# Side-chain swaps in a nanobody against a Thermoprotei CRM domain protein

Target, a CRM domain-containing protein from Thermoprotei: MSSSVFQRKDIPVVNIGKKGLDEAVLEEIKNVLKARGIVKVKLLKNFREAYGLSPEEAAVVLSQRLSAEIVGVRGFVIVLKKTIRGH

Starting nanobody (VHH): EVQLVESGGGLVQAGGSLRLSCAASGFTGRILLMTWYRQAPGKEREWVAAISEEGVTDYADSVKGRFTISRDNSKNTVYLQMNSLKPEDTAVYYCNVVEKLTPRSARRYWGQGTQVTVSS

Computed backbone of the complex, before any changes:
Amino acid sequence: MSSSVFQRKDIPVVNIGKKGLDEAVLEEIKNVLKARGIVKVKLLKNFREAYGLSPEEAAVVLSQRLSAEIVGVRGFVIVLKKTIRGH
Amino acid sequence: EVQLVESGGGLVQAGGSLRLSCAASGFTGRILLMTWYRQAPGKEREWVAAISEEGVTDYADSVKGRFTISRDNSKNTVYLQMNSLKPEDTAVYYCNVVEKLTPRSARRYWGQGTQVTVSS
């Protein structure tokens, strides 16, 4: 896996913080995926402390909730992309 | 009462295979994730593989292509099929379940661990 995706500044970022995995946050990410095809999800400190999920675990949960592919995980940033085979 | 019961560990030669099982029971909340971790002597516990409620999976790079996580949809049982085992895979393997408690928090449960020893 190339590290270049994490260095790209043109990928939209959505933060997950104290609200956790609430429906509004998930819908925001889904809309970004629909509009742009790719998203960086940043796990903020208060989410990490409250949920206790590792970035790798959070990526699996998000992939399920959003029907999105995991491109990669680096630090506390998860890159997801739209699933082409959605039908 | 929450219970995690692991099985399937043992001694195996390099190149061999083992299948680990973890049966989870007694949960009243929604299970977000079932995960395998491992810990070798003198090392920190490391994530190995995870499977979500609906079957989304991911793996640590060190095991990808060799290990397969799966679950039985009729019960909360998770499996880890371990192929092409290497001495470096020697560790205690722990089943882990993450249960959703509130919109903002989750609770983590650990099994007792099962020993996997891979001889060269």

The site centred on a target helix bearing Glu56, Glu57, Val60 and Gln64. In the starting model, the nanobody's CDR1, CDR2 and framework lay against this helix, while CDR3 reached toward the target's Tyr51, Leu53 and the loop holding Lys18 and Lys19. Residues are numbered sequentially along each chain, without an antibody numbering scheme. Every structure and every effect on binding came from computational prediction, and none was measured.

## Round 1

The Leu32Tyr + Leu33Trp + Ser52Leu + Glu53Thr variant was predicted to bind far more weakly than the starting design, which remained the current lead.

The model could not place it reliably on the target. In CDR1, Leu33 had rested against target Glu57 and Val60, and in CDR2, Ser52 had hydrogen-bonded to target Gln64. Tryptophan may have crowded the helix, and leucine has no hydroxyl to offer Gln64, but the swaps' effects could not be separated.

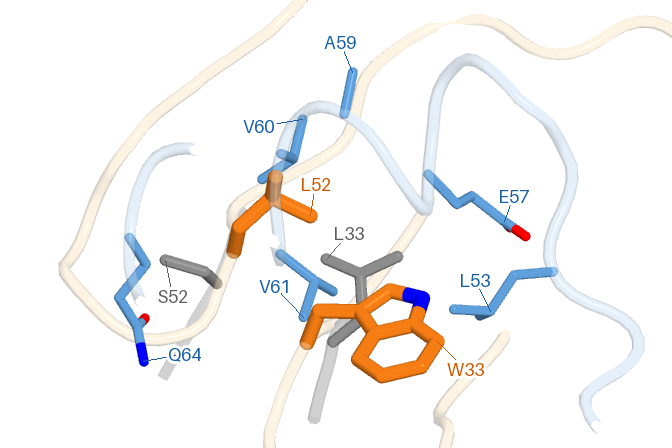
Leu33Trp and Ser52Leu overlaid on the lead's pose near target Glu57, Val60 and Gln64, with old side chains gray, new ones orange and target residues blue. Throughout, dashed lines are the polar contacts of just the one model drawn; the text counts only contacts that most of the models share.

## Round 2

In comparison to the current lead, the binder carrying Leu33Tyr showed a large loss of predicted affinity and was dropped.

This swap alone left the complex without a dependable pose. Leucine had fitted against target Glu57 and Val60, and a longer, rigid ring probably lacked room there.

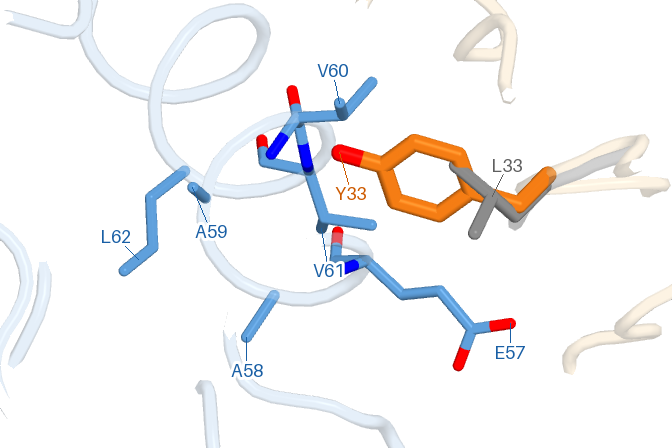
Leu33Tyr overlaid on the lead's pose beside target Glu57, Val60 and Val61.

## Round 3

The Ser105Pro swap left computed affinity about the same, and the lead kept its serine.

This CDR3 residue had only grazed target Ala50 and Tyr51, and proline still grazed Ala50. With so little contact, there was apparently little to gain or lose.

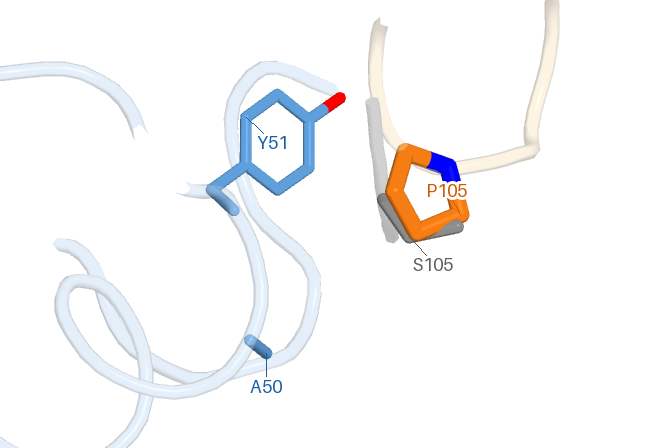
Ser105Pro near target Ala50 and Tyr51.

## Round 4

Arg30Glu + Val56Ser + Ser105Gly made predicted binding stronger, and this variant became the current lead.

In CDR1, Arg30 had made no lasting contact, whereas Glu30 formed a salt bridge with target Arg65. In CDR3, the backbones of Gly105 and Ala106 hydrogen-bonded to target Tyr51 and Ala50, respectively, perhaps because glycine let the loop settle closer. The smaller Ser56 in CDR2 kept target Gln64 but lost Val60. Binder Thr35 also gained contact with target Glu57, while binder Asp58 left target Ile70. Either the charge reversal or the loop adjustment could have supplied the gain.

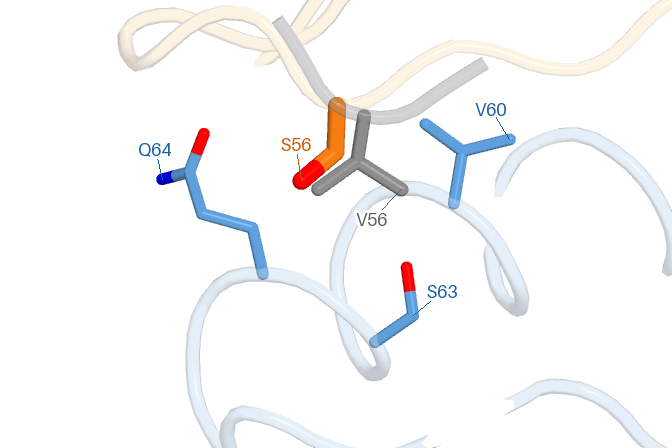
Val56Ser beside target Val60, Ser63 and Gln64.

## Round 5

The Arg104Tyr variant was expected to bind more strongly than the current lead, and it took over.

At the CDR3 tip, arginine had hydrogen-bonded to the backbone of target Lys18. Tyrosine also bonded to Lys18 and laid its ring against that residue and target Ala50. Binder Leu32 meanwhile shifted from target Tyr51 to Leu21. Removing a positive charge beside the target's Lys18 and Lys19 plausibly helped, as may the added packing.

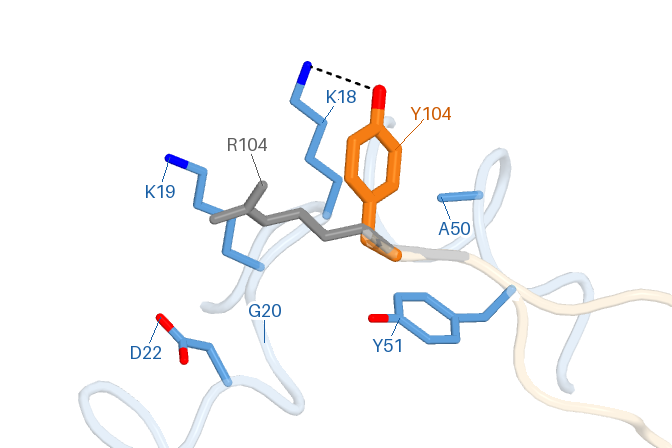
Arg104Tyr among target Lys18, Lys19, Ala50 and Tyr51.

## Round 6

Relative to the current lead, the binder carrying Leu33Tyr + Ser52Leu + Ser56His suffered a steep drop in modelled affinity and was set aside.

No trustworthy pose emerged. Leu33 had been nestled against target Glu57, Val60 and Val61, while both CDR2 serines had touched target Gln64. Leu33Tyr had been damaging by itself in round 2 and may have sufficed here, so little could be inferred about the other swaps.

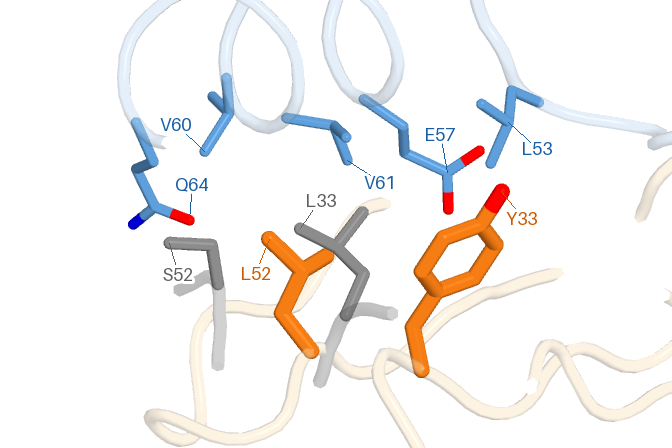
Leu33Tyr and Ser52Leu near target Glu57, Val60, Val61 and Gln64.

## Round 7

The Leu33Ile + Ala50Ser + Ser52Tyr + Ser56Tyr combination severely compromised predicted affinity, so the lead stood.

The nanobody docked differently. Ile33 now met target Glu56 and Val73, and Ser50 brushed Glu56. Tyr52 abandoned target Gln64 for the stretch from Val73 to Gly75, hydrogen-bonding to the Gly75 backbone, and Tyr56 leaned on target Arg74. A ring at position 52 or a β-branched residue at 33 may have been incompatible with the original fit, and the new contacts evidently did not compensate.

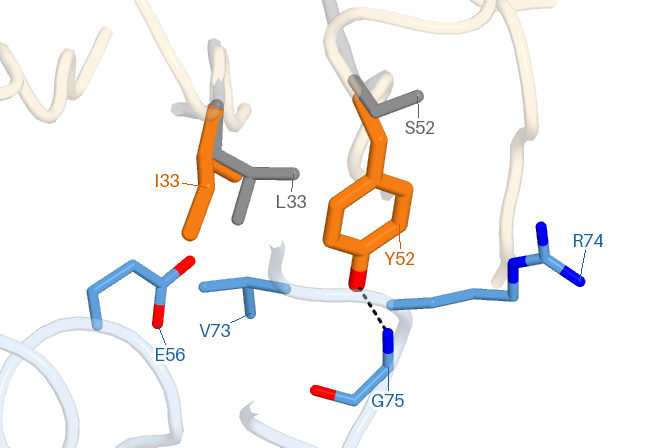
Leu33Ile and Ser52Tyr, with the two binders superimposed, near target Glu56, Val73, Arg74 and Gly75.

## Round 8

Glu54Asn + Ala106Gly + Arg108Gln made computed binding much weaker, and none was kept.

The model found no convincing placement. In CDR3, Arg108 had formed a salt bridge with target Glu57 and a hydrogen bond to the backbone of target Gly52, and the shorter, neutral glutamine cannot make that bridge. Glycine also removed the methyl group that Ala106 had set against target Tyr51, while Glu54 in CDR2 had been a partner of target Gln64. The lost charge pair was a likely cause, though never tested alone.

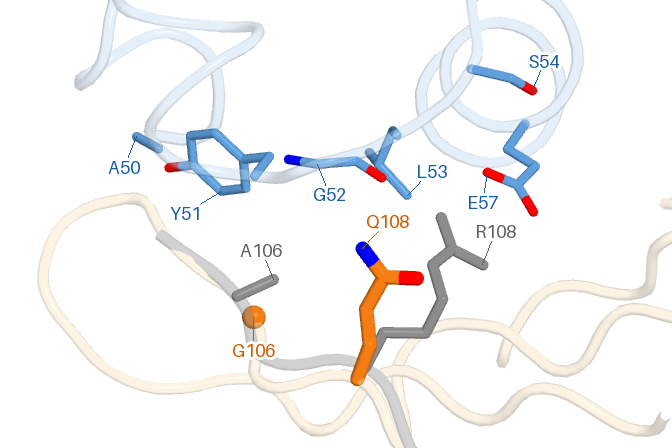
Arg108Gln and Ala106Gly overlaid on the lead's pose near target Tyr51, Gly52 and Glu57.

## Round 9

The Ser56Val + Thr57Ser + Lys100Leu variant was predicted to bind more tightly than the current lead and replaced it.

Restoring valine at 56 recovered contact with target Val60 alongside Gln64. Ser57 skimmed Val60 just as threonine had. In CDR3, Lys100 had lacked a stable partner, whereas leucine lightly touched target Leu21, Tyr51 and Arg65. An uncharged, nonpolar residue probably suited that greasy patch beside an arginine better, although the valine could equally have contributed.

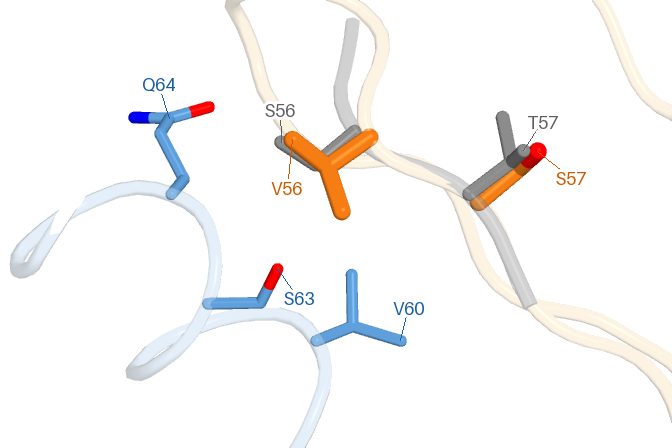
Ser56Val and Thr57Ser near target Val60, Ser63 and Gln64.

## Round 10

Compared with the current lead, the binder carrying Val56Ile + Asp58Lys + Ala106Glu lost a great deal of predicted affinity and was discarded.

Ile56 added contact with target Ser63. Asp58 in CDR2 had returned to target Ile70, but Lys58 lay against target Glu56 and Val73 instead. Glu106 stayed on target Tyr51 yet lost the backbone hydrogen bond to target Ala50. The binder's Glu30 salt bridge and the packing of its Leu32 and Tyr104 on the target's Lys18–Leu21 loop also disappeared, suggesting that the disturbance spread across the interface.

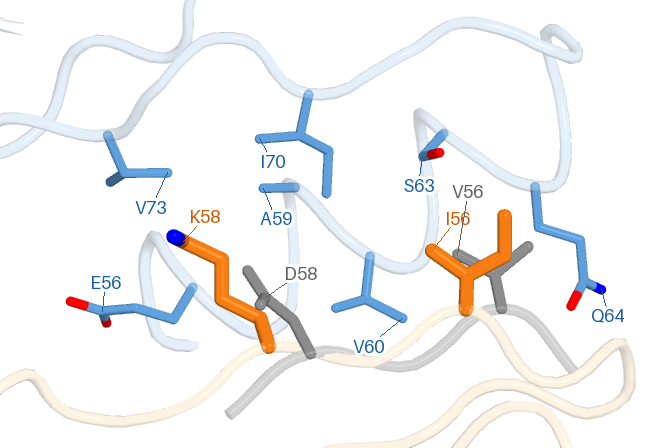
Val56Ile and Asp58Lys near target Glu56, Val60, Gln64, Ile70 and Val73.

## Round 11

The Ser52Asn + Gly55Ser + Asp58Thr swaps sharply reduced modelled affinity, leaving the lead in place.

Within CDR2, Asn52 still touched target Gln64 but lost serine's hydrogen bond, and Ser55 lost glycine's faint contact with it. Thr58 moved from target Ile70 to Val60 and made its own hydrogen bond to Gln64. However, the backbone of binder Glu54 let go of Gln64, and framework Tyr37 and Trp47 lost packing against target Glu57 and Glu56. The helix seemed to need a particular CDR2 geometry, which a substitute hydrogen bond did not restore.

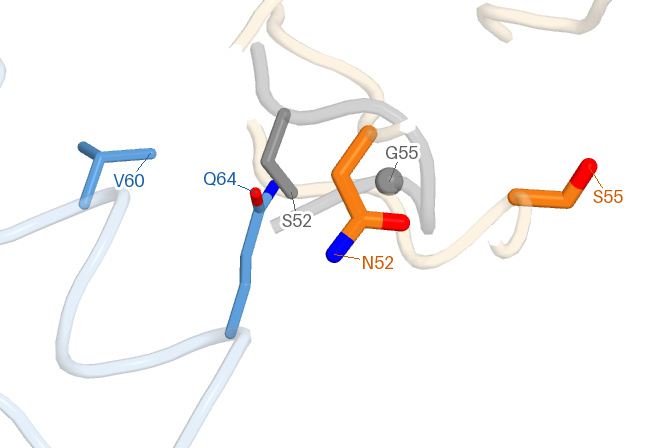
Ser52Asn and Gly55Ser near target Val60 and Gln64.

## Round 12

Leu32His + Ala50Ser + Ile51Leu + Val56Tyr strengthened predicted binding, and all were carried forward as the current lead.

Tyr56 gave up target Val60 and stretched along Ser63, Gln64 and Ser67. Ser50 pressed more closely on Val60 than alanine had, while Leu51 remained peripheral. His32 withdrew from target Leu21 and Val61, and binder Leu100 settled against Leu21 and Tyr51. Binder Tyr104 gained a hydrogen bond to the target's Lys18 backbone.

The gain came despite losing the Glu30 salt bridge and the Ala106 backbone bond, so neither appeared essential. Ser50 and Tyr56 had also featured in round 7, which suggested that their value depended on the accompanying swaps.

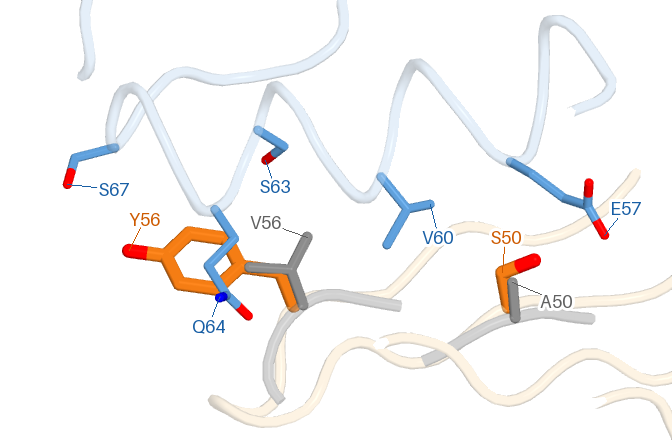
Val56Tyr and Ala50Ser along target Val60, Ser63, Gln64 and Ser67.

## Round 13

The Leu51Pro + Glu53Arg + Leu100Gly + Ala106Leu variant was expected to bind far more weakly than the current lead and went no further.

Its position on the target was unresolved. Glu53 had hydrogen-bonded to target Gln64, and arginine put a positive charge near target Arg65. Proline may have distorted CDR2, glycine removed the side chain covering target Leu21 and Tyr51, and Leu106 added bulk beside Tyr51. Any of these could have been responsible.

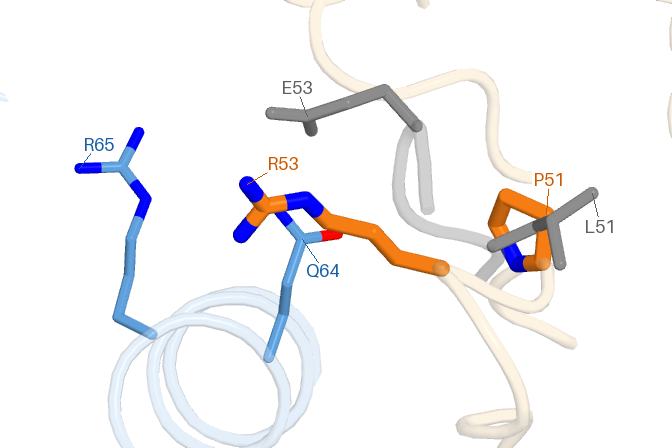
Glu53Arg and Leu51Pro overlaid on the lead's pose near target Gln64 and Arg65.

## Round 14

Against the current lead, the binder carrying Ser50Tyr showed a large fall in computed affinity, so serine stayed.

The model no longer settled on a credible complex. Alanine and serine had both fitted next to target Val60, implying a space too shallow for an aromatic ring.

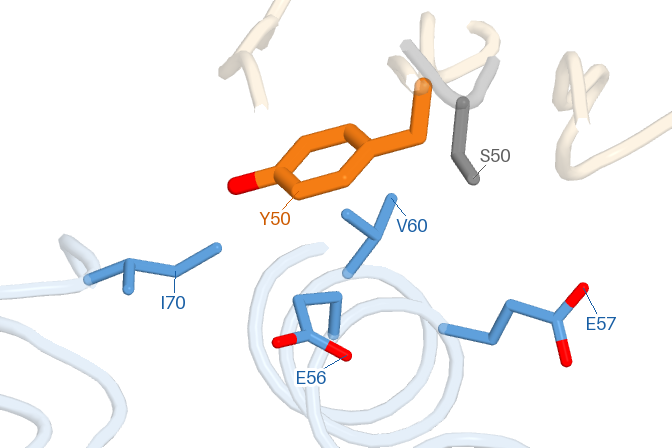
Ser50Tyr near target Glu56, Glu57, Val60 and Ile70.

## Round 15

The Gly55Arg swap roughly preserved predicted affinity and was not adopted.

Glycine had only skirted target Gln64, and arginine found no consistent partner, probably pointing into solvent. This tolerance hinted that the other swaps in round 11 had mattered more than Gly55Ser.

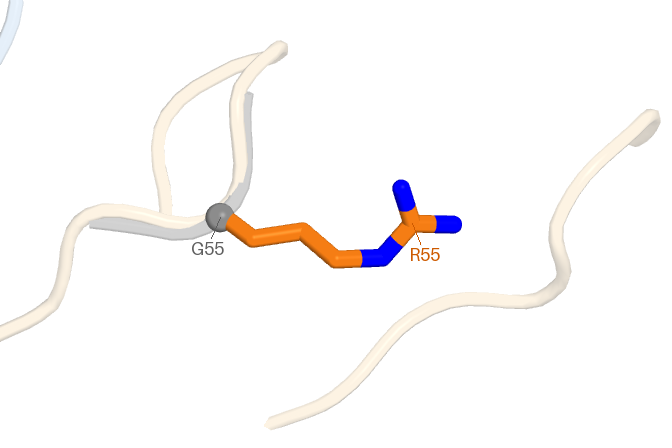
Gly55Arg, with no target residue close enough to be drawn.

## Round 16

Glu54Val + Tyr56His + Ser57Asn + Ala106Thr made modelled binding much weaker, and the lead was retained.

Val54 touched target Gln64 without the earlier backbone hydrogen bond. His56 bonded to target Ser63 but no longer reached Ser67, and Asn57 stayed marginal. Thr106 gained target Leu53 and a bond to the Tyr51 backbone, and binder Gly105 bonded to target Ala50. Yet binder Leu100 came off target Leu21 and Tyr51, and binder Tyr37 lost packing on target Glu57. The new polar contacts apparently could not offset these losses.

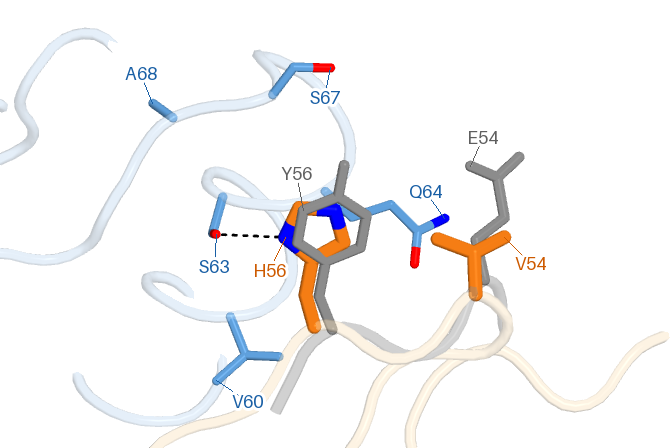
Tyr56His and Glu54Val near target Ser63, Gln64 and Ser67.

## Round 17

The Tyr56Phe + Leu100Thr + Tyr104Trp variant was predicted to bind far less well than the current lead and was rejected.

No reliable pose was obtained. Phenylalanine removed a hydroxyl near target Ser63 and Ser67, threonine offered less nonpolar surface to target Leu21 and Tyr51, and tryptophan enlarged the ring fitted between the target's Lys18 loop and Ala50. The earlier contacts did not single out a cause.

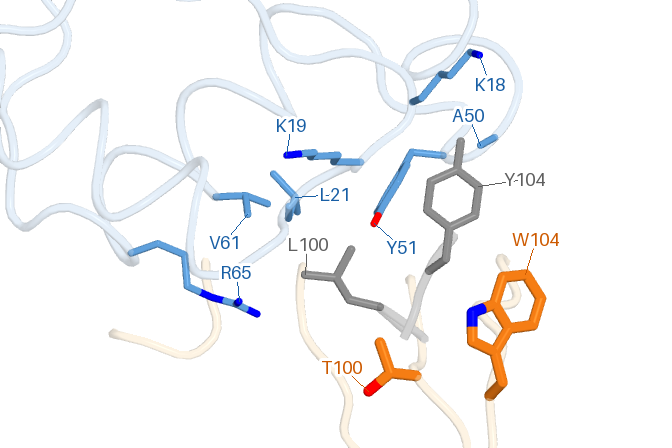
Tyr104Trp and Leu100Thr overlaid on the lead's pose near target Lys18, Leu21, Ala50 and Tyr51.

## Round 18

In comparison to the current lead, the binder carrying Tyr104Val showed little change in predicted affinity, and tyrosine was kept.

Tyrosine had spanned target Lys18, Lys19, Gly20, Ala50 and Tyr51, whereas valine reached only Tyr51. Binder Leu100 traded target Leu21 for Val61, and binder Gly105 lost its hydrogen bond to Tyr51. The contacts did not explain why this cost so little. The result did suggest that round 5 owed more to removing arginine than to adding a ring.

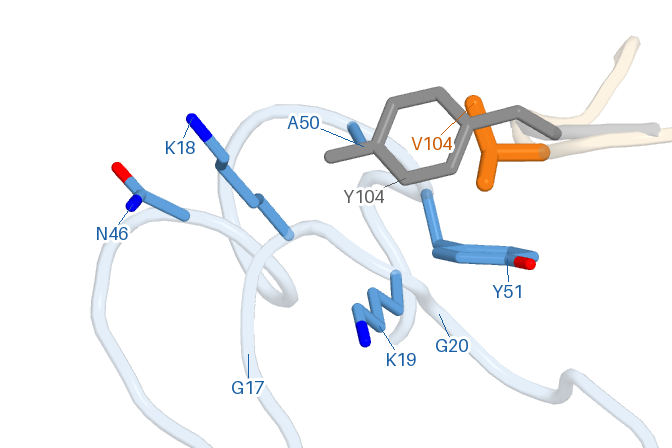
Tyr104Val near target Lys18, Lys19, Gly20, Ala50 and Tyr51.

## The final design and what the target favors

The best design was the lead from round 12: EVQLVESGGGLVQAGGSLRLSCAASGFTGEIHLMTWYRQAPGKEREWVASLSEEGYSDYADSVKGRFTISRDNSKNTVYLQMNSLKPEDTAVYYCNVVELLTPYGARRYWGQGTQVTVSS

It differed from the start by Arg30Glu + Leu32His + Ala50Ser + Ile51Leu + Val56Tyr + Thr57Ser + Lys100Leu + Arg104Tyr + Ser105Gly. Its predicted binding was far stronger, and its interface was modelled with confidence.

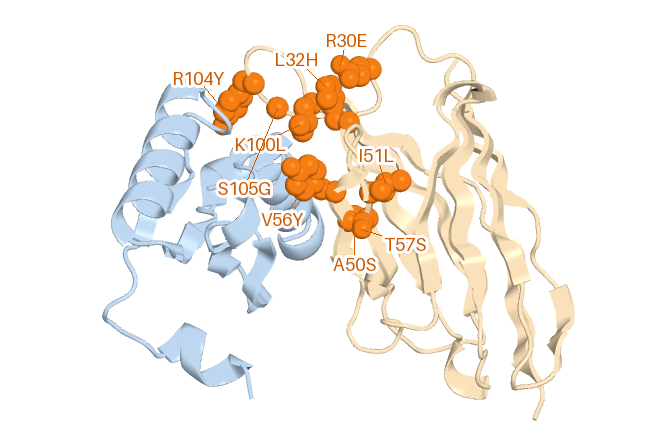
The whole final complex, with the target pale blue, the binder pale orange and side chains that differ from the start shown as orange spheres.

Along the target helix, the predictions favored a close fit: leucine at binder position 33 and a small residue at 50, both against target Val60. Target Gln64 was held by hydrogen bonds from binder Ser52, Glu53 and the Glu54 backbone, with Tyr56 alongside, although valine and serine at 56 also appeared in leads. Target Glu57 paired with binder Arg108 and Tyr37. Binder Trp47, Asp58 and Val98 added packing on target Glu56, Ile70 and Leu53, respectively.

Around target Leu21, Tyr51 and the lysine loop, the predictions favored uncharged CDR3 residues: leucine at 100, tyrosine or valine at 104, and small residues at 105 and 106. Binder positions 55 and 105 each tolerated a very different side chain.

The clearest things to avoid were aromatic rings at binder positions 33 and 50, where tyrosine alone caused a large predicted loss. Replacing Ser52, Glu54, Asp58, Ala106 or Arg108 also always accompanied large predicted losses, but only in combinations, so the case for keeping each was less certain.